Nanobody variants against an ArnR1-like protein

The target is an ArnR1-like winged helix-turn-helix domain-containing protein from Nitrososphaerota, or possibly one domain of it. Its binding site is mostly helical and includes aromatic, aliphatic and polar side chains.

Target sequence: MFEPSGAIERSVMGWGNRGWVEIIEFILETCIQGALKTHIMYKCNLNSKQITQYVDFLIGCKLLDGKPESRRSKRHIYKTTELGKRYISAYKQLYDIFN

Starting nanobody (VHH) sequence: QVQLVESGGGVVQPGRSLRLSCAASGFTIIFFMMGWYRQAPGKQRELVASIIVLVGVPYYADSVKGRFTISRDNSKNTMYLQMNSLKPEDTAVYYCAKIKDPLSLNTADVWGQGTQVTVSS

Structure prediction before any mutation:
């Protein structure tokens, strides 16, 4: 987002509206050692609907993996894949260059 | 100003290949998700392939999986679609697009003007 009149909106370098790119990085970073949905919600300040949508997308892109906490648990543990770790690394390198 | 320009379309026989290019200006593609869409006459526009440009992670529609390859060259701010083993059902106008966000893949905020691909024997 950028700061036109007191709120950030977008940058000249095309970084505007990159909120989802940053959210994805933060979710993947949160899940490096495995995380429950509620932990992701707390760390990333996202509601349950948003987290479900992002998690489903990330699993579909194979950046995140999800499995039941146990055979009888309805809760899932989400863990960042090796490809997801590459996303984190690439994002941080570009962030340093442009920020 | 923000612009996407497609090129590389044409008329080819079934089984042949084409490579489409999408040159972007006014923004840097590496920070976004980009896609190739196509629209055949009388049909709705459909996503063919997309890419998380930052890490080069692709997605493909089932109808093109194994035949088409999406890629990018970040230094040229350009996205590509390699289309192999073309079939008559691939005939369409092909559009590149900047995808608004990953949760709304059917919605883009910047579109190219399109390039025609015709596969006929």
């Amino acid at each position: 987002m950028f700061e036109p009149s007191g709120a950030i909106e977008r940058s000249v370098m095309g970084w505007g509206n990159r909120g989802w790119v940053e959210i994805i990085e933060f979710i993947l970073e949160t899940c490096i050692q495995g995380a429950l949905k509620t932990h992701i919600m707390y760390k990333c300040n996202l509601n349950s609907k948003q987290i479900t949508q992002y998690v489903d997308f990330l699993i579909g892109c194979k950046l995140l993996d999800g499995k039941p906490e146990s055979r009888r648990s309805k809760r899932h543990i989400y863990k960042t894949t090796e490809l997801g770790k590459r996303y984190i690394s690439a994002y941080k390198q570009l962030y340093d260059i442009f920020n | 100003q923000v612009q996407l320009v497609e090129s590389g379309g044409g008329v080819v026989q079934p089984g042949r290949s084409l490579r489409l290019s999408c040159a972007a200006s006014g923004f840097t593609i590496i920070f976004f998700m980009m896609g190739w869409y196509r629209q055949a006459p009388g049909k709705q526009r459909e996503l063919v392939a997309s890419i998380i440009v930052l890490v080069g992670v692709p997605y493909y529609a089932d109808s093109v999986k194994g035949r088409f390859t999406i890629s990018r060259d970040n230094s040229k701010n350009t996205m590509y679609l390699q289309m192999n083993s073309l079939k008559p059902e691939d005939t369409a106008v092909y559009y590149c697009a900047k995808i608004k966000d990953p949760l709304s893949l059917n919605t883009a905020d910047v579109w190219g003007q399109g390039t025609q691909v015709t596969v006929s024997s």

All structures and effects on binding here are computed, not measured, and may be mistaken. Residues are numbered sequentially along each chain, not by an antibody scheme. Each variant makes one substitution in the template, the best nanobody so far, and every substituted position belongs to the binder.

1. Problem. What does asparagine in place of Phe32, in CDR1, do? Solution. The variant comes out ahead in the prediction and becomes the template. Both side chains only graze target Trp20, so contacts do not explain the gain. A polar group may simply suit a position where a hydrophobic ring has little of the target to cover.

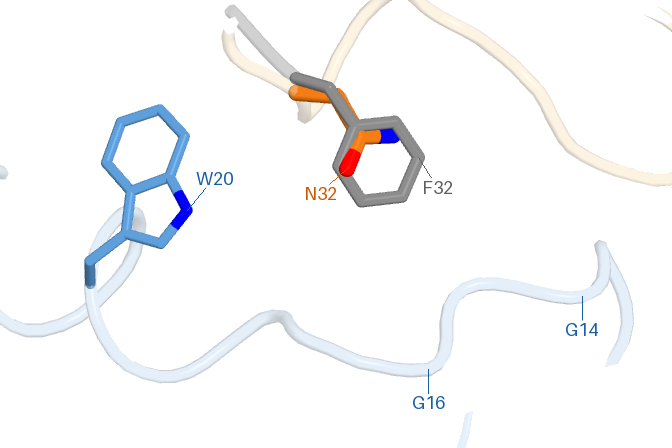
Asparagine (orange) in place of Phe32 (gray), with target Gly14, Gly16 and Trp20 (blue). Here and below, any dashes link polar atoms that lie close in one sampled model; a bond that most other predictions lack is treated as absent in the text.

2. Problem. How does glutamine in place of Tyr59, in CDR2, fare? Solution. Predicted binding is stronger, and Gln59 is carried forward. The tyrosine has no consistent contact with the target, whereas glutamine rests against target Cys61, perhaps because its flexible chain settles where a rigid ring cannot.

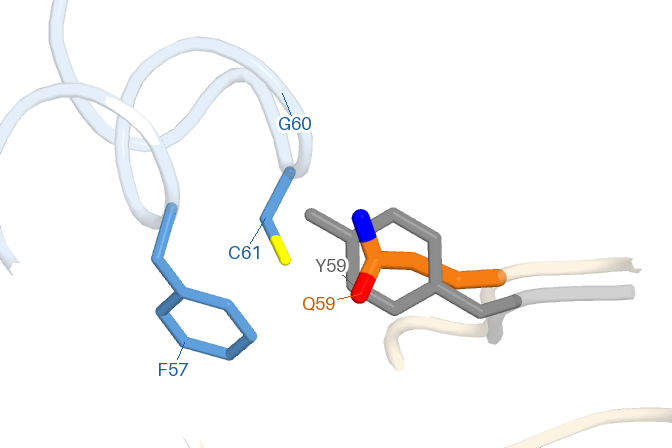
Glutamine in place of Tyr59, with target Phe57, Gly60 and Cys61.

3. Problem. What follows from phenylalanine in place of Ile52, in CDR2? Solution. The calculation strongly disfavors it, so Ile52 stays. Isoleucine sits against target Phe57, Cys61 and Tyr87. The ring also reaches target Trp20 and Leu63, but the nanobody shifts. CDR1 picks up contacts along target Val12 to Gly14, including a backbone hydrogen bond, while binder Ile30, Phe31 and Leu54 lose target Leu94, Phe98 and Tyr91, respectively. The extra bulk seems to pry apart more useful packing.

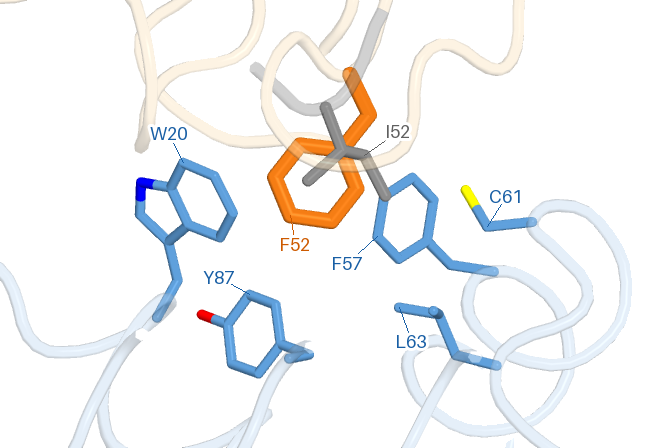
Phenylalanine in place of Ile52, with target Trp20, Phe57, Cys61, Leu63 and Tyr87.

4. Problem. What is the effect of methionine in place of Val55, in CDR2? Solution. This variant is predicted to bind far more weakly and is dropped. Valine lies against target Tyr87, but with methionine no reliable binding arrangement emerges. The longer chain may not fit.

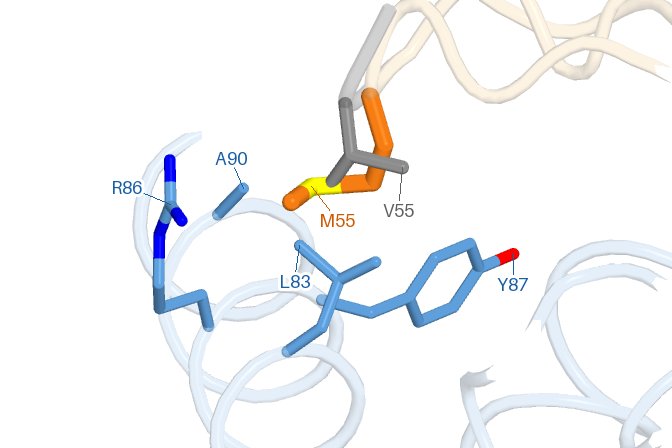
Methionine in place of Val55, with target Leu83, Arg86, Tyr87 and Ala90.

5. Problem. How does aspartate in place of Asn32 compare? Solution. Predicted binding is about the same, and the template keeps Asn32. Aspartate, like asparagine, merely brushes target Trp20. This peripheral position appears to accept either small polar residue, charged or neutral.

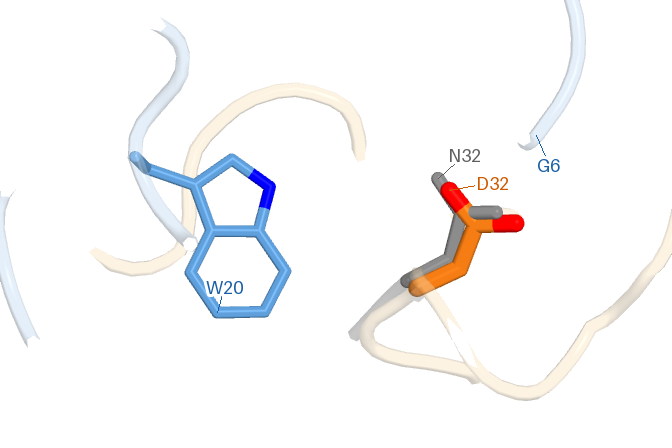
Aspartate in place of Asn32, with target Gly6 and Trp20.

6. Problem. What happens with valine in place of Leu54, in CDR2? Solution. It comes out far behind in the prediction, and Leu54 stays. Leucine spans target Tyr87, Ala90, Tyr91 and Leu94 along one helix face, while valine retains only Tyr87. Both are hydrophobic, so the loss probably reflects valine's shorter reach.

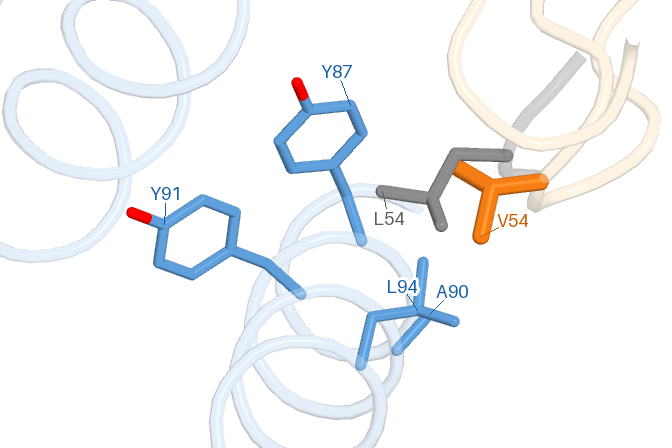
Valine in place of Leu54, with target Tyr87, Ala90, Tyr91 and Leu94.

7. Problem. What does leucine in place of Val55 do? Solution. Predicted binding is much weaker, so the template stands. With valine against target Tyr87 the nanobody has a defined position, but with leucine its placement is uncertain. As with methionine, added length may be the difficulty.

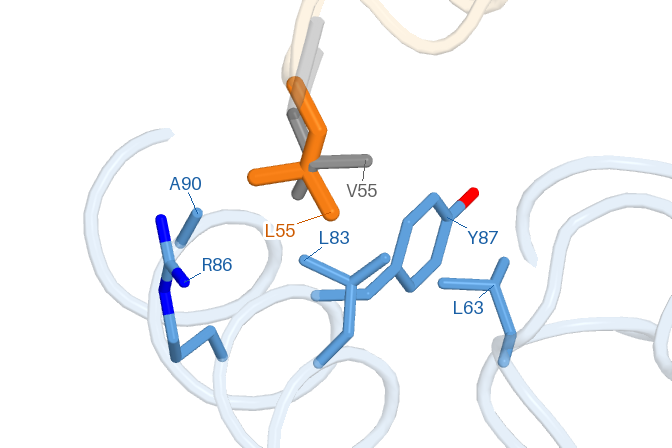
Leucine in place of Val55, with target Leu83, Arg86 and Tyr87.

8. Problem. How does tyrosine in place of Val57, in CDR2, fare? Solution. It is disfavored by the calculation and set aside. Valine in the current template touches target Cys61 and Leu83, and so does tyrosine. The unchanged partners leave the loss unexplained, though a large ring may sit less comfortably there.

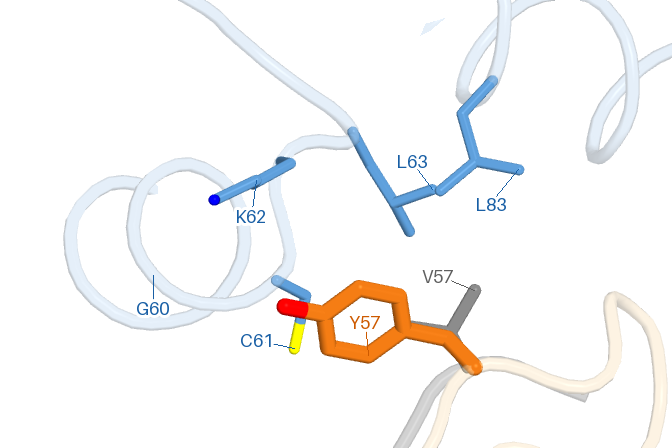
Tyrosine in place of Val57, with target Cys61, Lys62 and Leu83.

9. Problem. What follows from glycine in place of Leu54? Solution. The variant is predicted to bind far more weakly and is not kept. Glycine removes the side chain that covers target Tyr87, Ala90, Tyr91 and Leu94, and no dependable complex is modelled. Lost hydrophobic packing is the likely cause, possibly worsened by a more flexible loop.

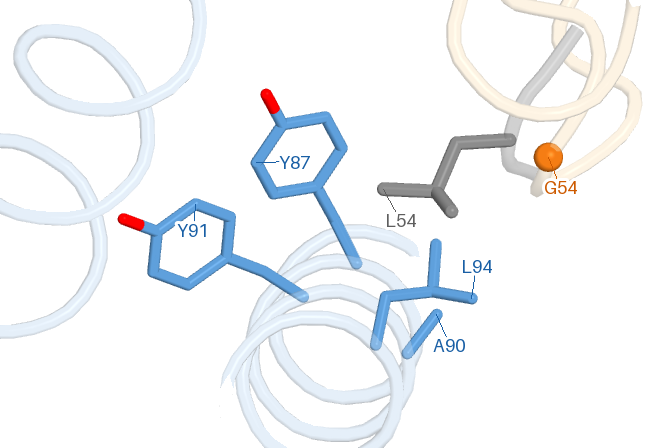
Glycine in place of Leu54, with target Tyr87, Ala90, Tyr91 and Leu94.

10. Problem. What is the effect of arginine in place of Ile52? Solution. It falls far behind in the prediction, and Ile52 remains. Isoleucine's fit against target Phe57, Cys61 and Tyr87 gives way to an uncertain placement. Arginine, like phenylalanine, is probably too large, and it also brings a charge to a mostly nonpolar patch.

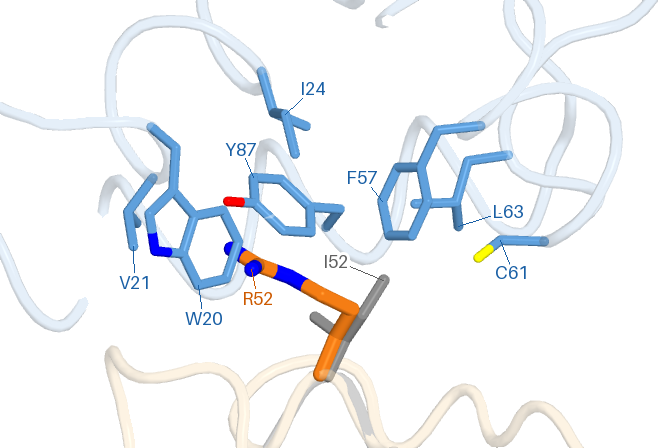
Arginine in place of Ile52, laid onto the template's pose, with target Phe57, Cys61 and Tyr87.

11. Problem. How does phenylalanine in place of Val57 compare? Solution. The calculation disfavors it heavily, so Val57 stays. The ring keeps valine's partners, target Cys61 and Leu83, and adds target Lys62. Together with the tyrosine variant, this suggests that aromatic bulk fits poorly here, although the contacts do not show why phenylalanine costs more.

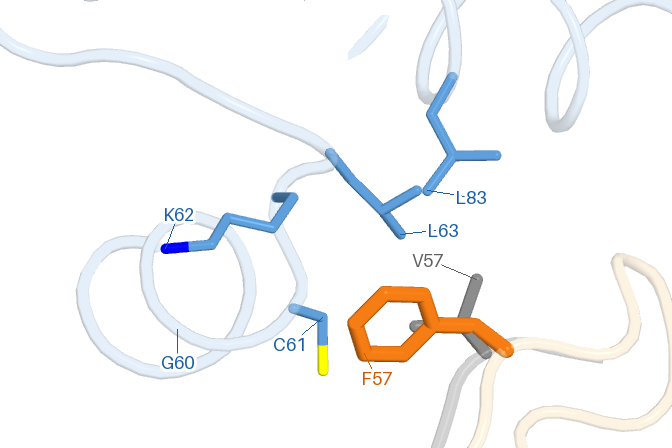
Phenylalanine in place of Val57, with target Cys61, Lys62 and Leu83.

12. Problem. What happens with aspartate in place of Phe31, in CDR1? Solution. The variant is predicted to bind more tightly, and Asp31 joins Asn32 and Gln59 in the template. Phenylalanine leans on target Leu94 and Phe98. Aspartate keeps the Leu94 contact, gives up Phe98 and forms a hydrogen bond to target Tyr95. A carboxylate is a good acceptor for a tyrosine hydroxyl, and the new bond plausibly outweighs the lost aromatic contact.

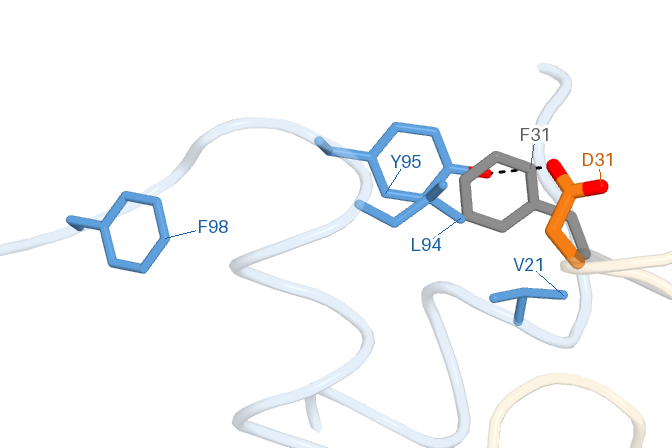
Aspartate in place of Phe31, with target Leu94, Tyr95 and Phe98.

13. Problem. What does serine in place of Leu54 do? Solution. Predicted binding is far weaker, and the template is unchanged. Leucine now covers target Tyr87, Ala90 and Tyr91, whereas the serine variant cannot be placed with confidence. A short, polar side chain presumably cannot supply that hydrophobic cover.

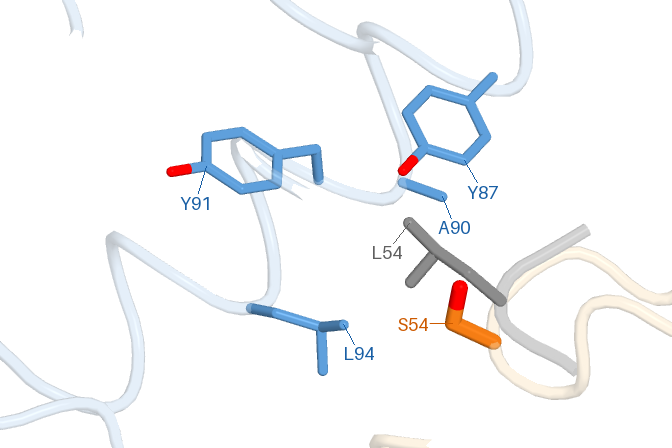
Serine in place of Leu54, with target Tyr87, Ala90, Tyr91 and Leu94.

14. Problem. How does tyrosine in place of Val55 fare? Solution. It comes out far behind in the prediction and is dropped. Valine meets only target Tyr87, while tyrosine extends to target Ala90, Tyr91 and Leu94, and the nanobody moves. Binder Ile52 trades target Tyr87 for Trp20, and binder Val57 and Gln59 gain target Leu63 and Phe57, respectively. However, binder Ile30 leaves target Leu94, and binder Asp31 loses its hydrogen bond to target Tyr95. Making room for the ring apparently costs more than the new contacts return.

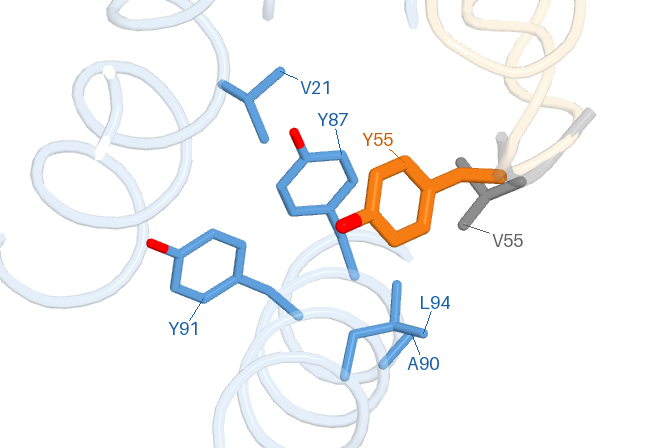
Tyrosine in place of Val55, with the template laid onto the new pose beside target Tyr87, Ala90, Tyr91 and Leu94.

15. Problem. What follows from leucine in place of Val55, now that the template carries Asp31? Solution. It is again strongly disfavored by the calculation, and Val55 stays. This time a complex is defined, with leucine touching target Leu83 and Arg86 as well as valine's partner Tyr87. Binder Asp101 gains target Trp20, but binder Val57 loses target Leu83, so the larger side chain may be crowding out its neighbor.

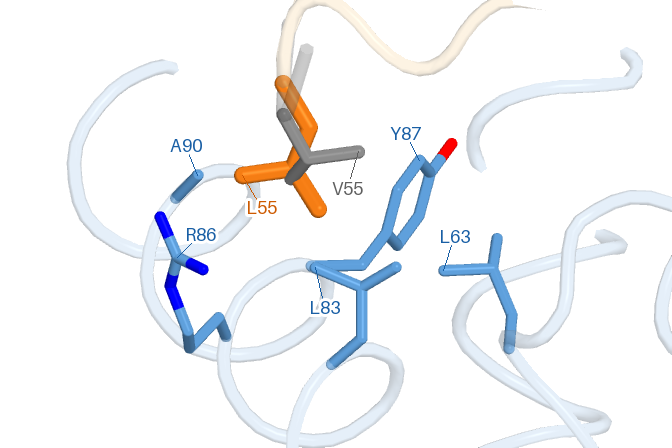
Leucine in place of Val55, with target Leu63, Leu83, Arg86, Tyr87 and Ala90.

16. Problem. What is the effect of glutamate in place of Pro102, in CDR3? Solution. The variant is predicted to bind much more weakly, so Pro102 is retained. Proline nestles against target Trp20 and Phe57, and glutamate yields no trustworthy arrangement. Proline's ring suits aromatic faces and stiffens a loop, and a flexible, charged residue probably does neither job here.

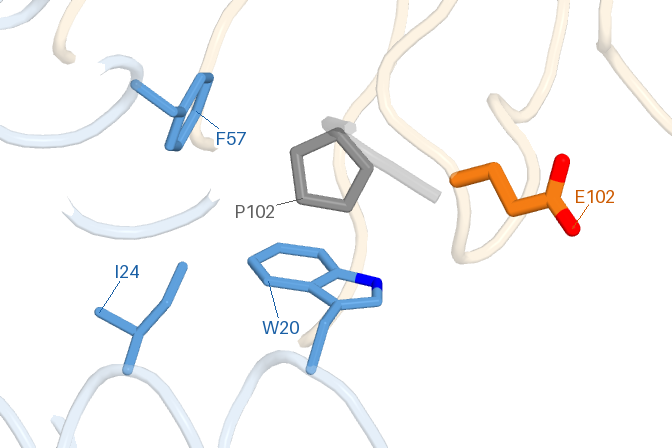
Glutamate in place of Pro102, laid onto the template's pose, with target Trp20, Ile24 and Phe57.

17. Problem. How does glutamate in place of Asp101, in CDR3, compare? Solution. Predicted binding is weaker, and Asp101 stays. In this template the aspartate makes no lasting target contact. The longer glutamate reaches target Trp20, but the hydrogen bond between binder Asp31 and target Tyr95 disappears, which may account for the decline.

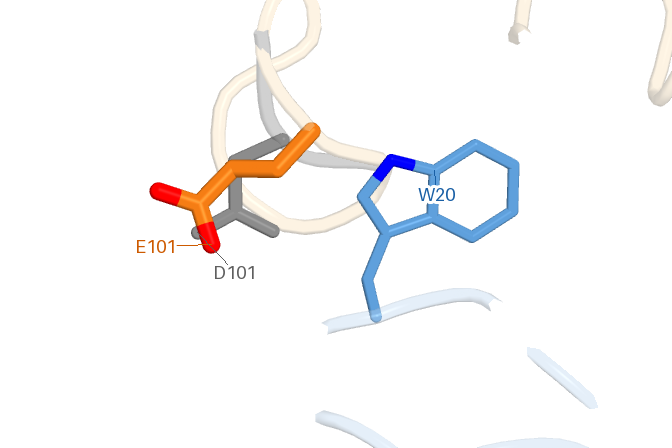
Glutamate in place of Asp101, with target Trp20.

18. Problem. What happens with valine in place of Ile30, in CDR1? Solution. It comes out roughly level in the prediction, and the template keeps Ile30. Both side chains touch target Leu94, so isoleucine's extra carbon seems to add little.

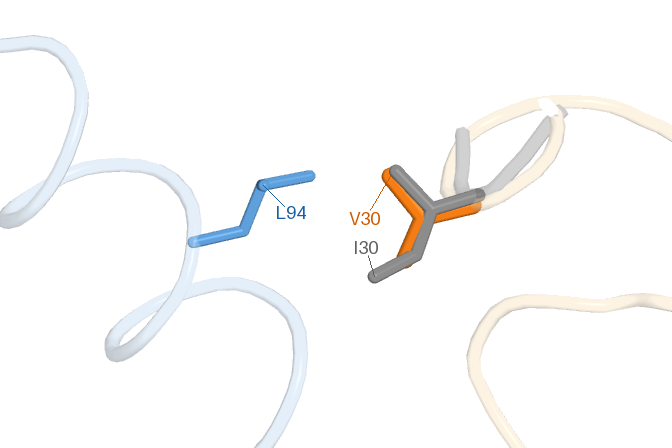
Valine in place of Ile30, with target Leu94.

19. Problem. What does glycine in place of Leu54 do in the template carrying Asp31? Solution. Predicted binding is once more far weaker, and Leu54 stays. Without leucine against target Tyr87, Ala90 and Tyr91, the nanobody has no reliably modelled position. Asp31 apparently cannot make up for that packing.

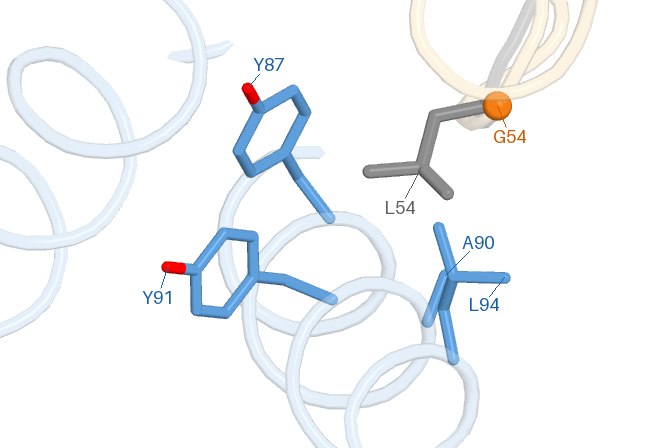
Glycine in place of Leu54, laid onto the template's pose, with target Tyr87, Ala90, Tyr91 and Leu94.

The best design overall is variant 12, with aspartate in place of Phe31, asparagine in place of Phe32 and glutamine in place of Tyr59. It comes out far ahead of the starting nanobody in the prediction, and its interface is modelled with confidence.

Final sequence: QVQLVESGGGVVQPGRSLRLSCAASGFTIIDNMMGWYRQAPGKQRELVASIIVLVGVPQYADSVKGRFTISRDNSKNTMYLQMNSLKPEDTAVYYCAKIKDPLSLNTADVWGQGTQVTVSS

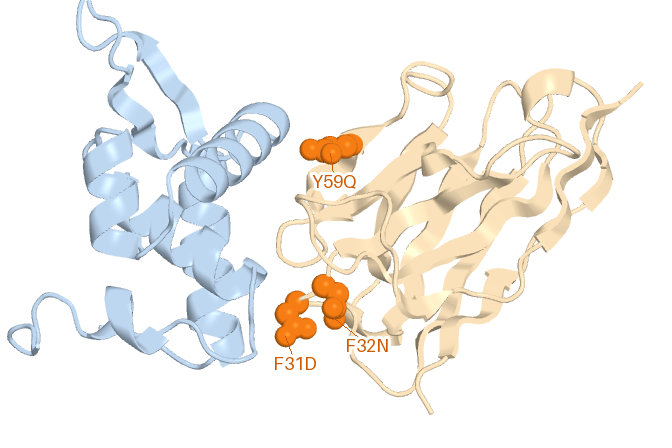
The whole final complex, with the target pale blue, the binder pale orange and the substituted side chains Asp31, Asn32 and Gln59 as orange spheres.

For this target, the predictions favor a core of closely sized nonpolar side chains laid against its aromatic-rich helices. In CDR2, binder Ile52 fits target Phe57, Cys61 and Tyr87, and binder Leu54 has the reach to cover target Tyr87, Ala90 and Tyr91. Compact valines are preferred at binder position 55, against target Tyr87, and at position 57, against target Cys61 and Leu83. In CDR3, proline is favored at position 102, against target Trp20 and Phe57. Binder Met33 shares those partners and binder Leu103 meets target Gln53, Tyr54 and Phe57, but neither is tested by substitution.

Around that core, the calculation favors polar residues on the binder: aspartate at 31 to hydrogen-bond with target Tyr95, asparagine or aspartate at 32, and glutamine at 59. Position 30 accepts isoleucine or valine. The predictions argue against enlarging positions 52, 55 or 57, shortening Leu54, lengthening Asp101, or putting a charged residue at 52 or 102. A side chain that touches more of the target can still weaken predicted binding, especially when contacts elsewhere are lost.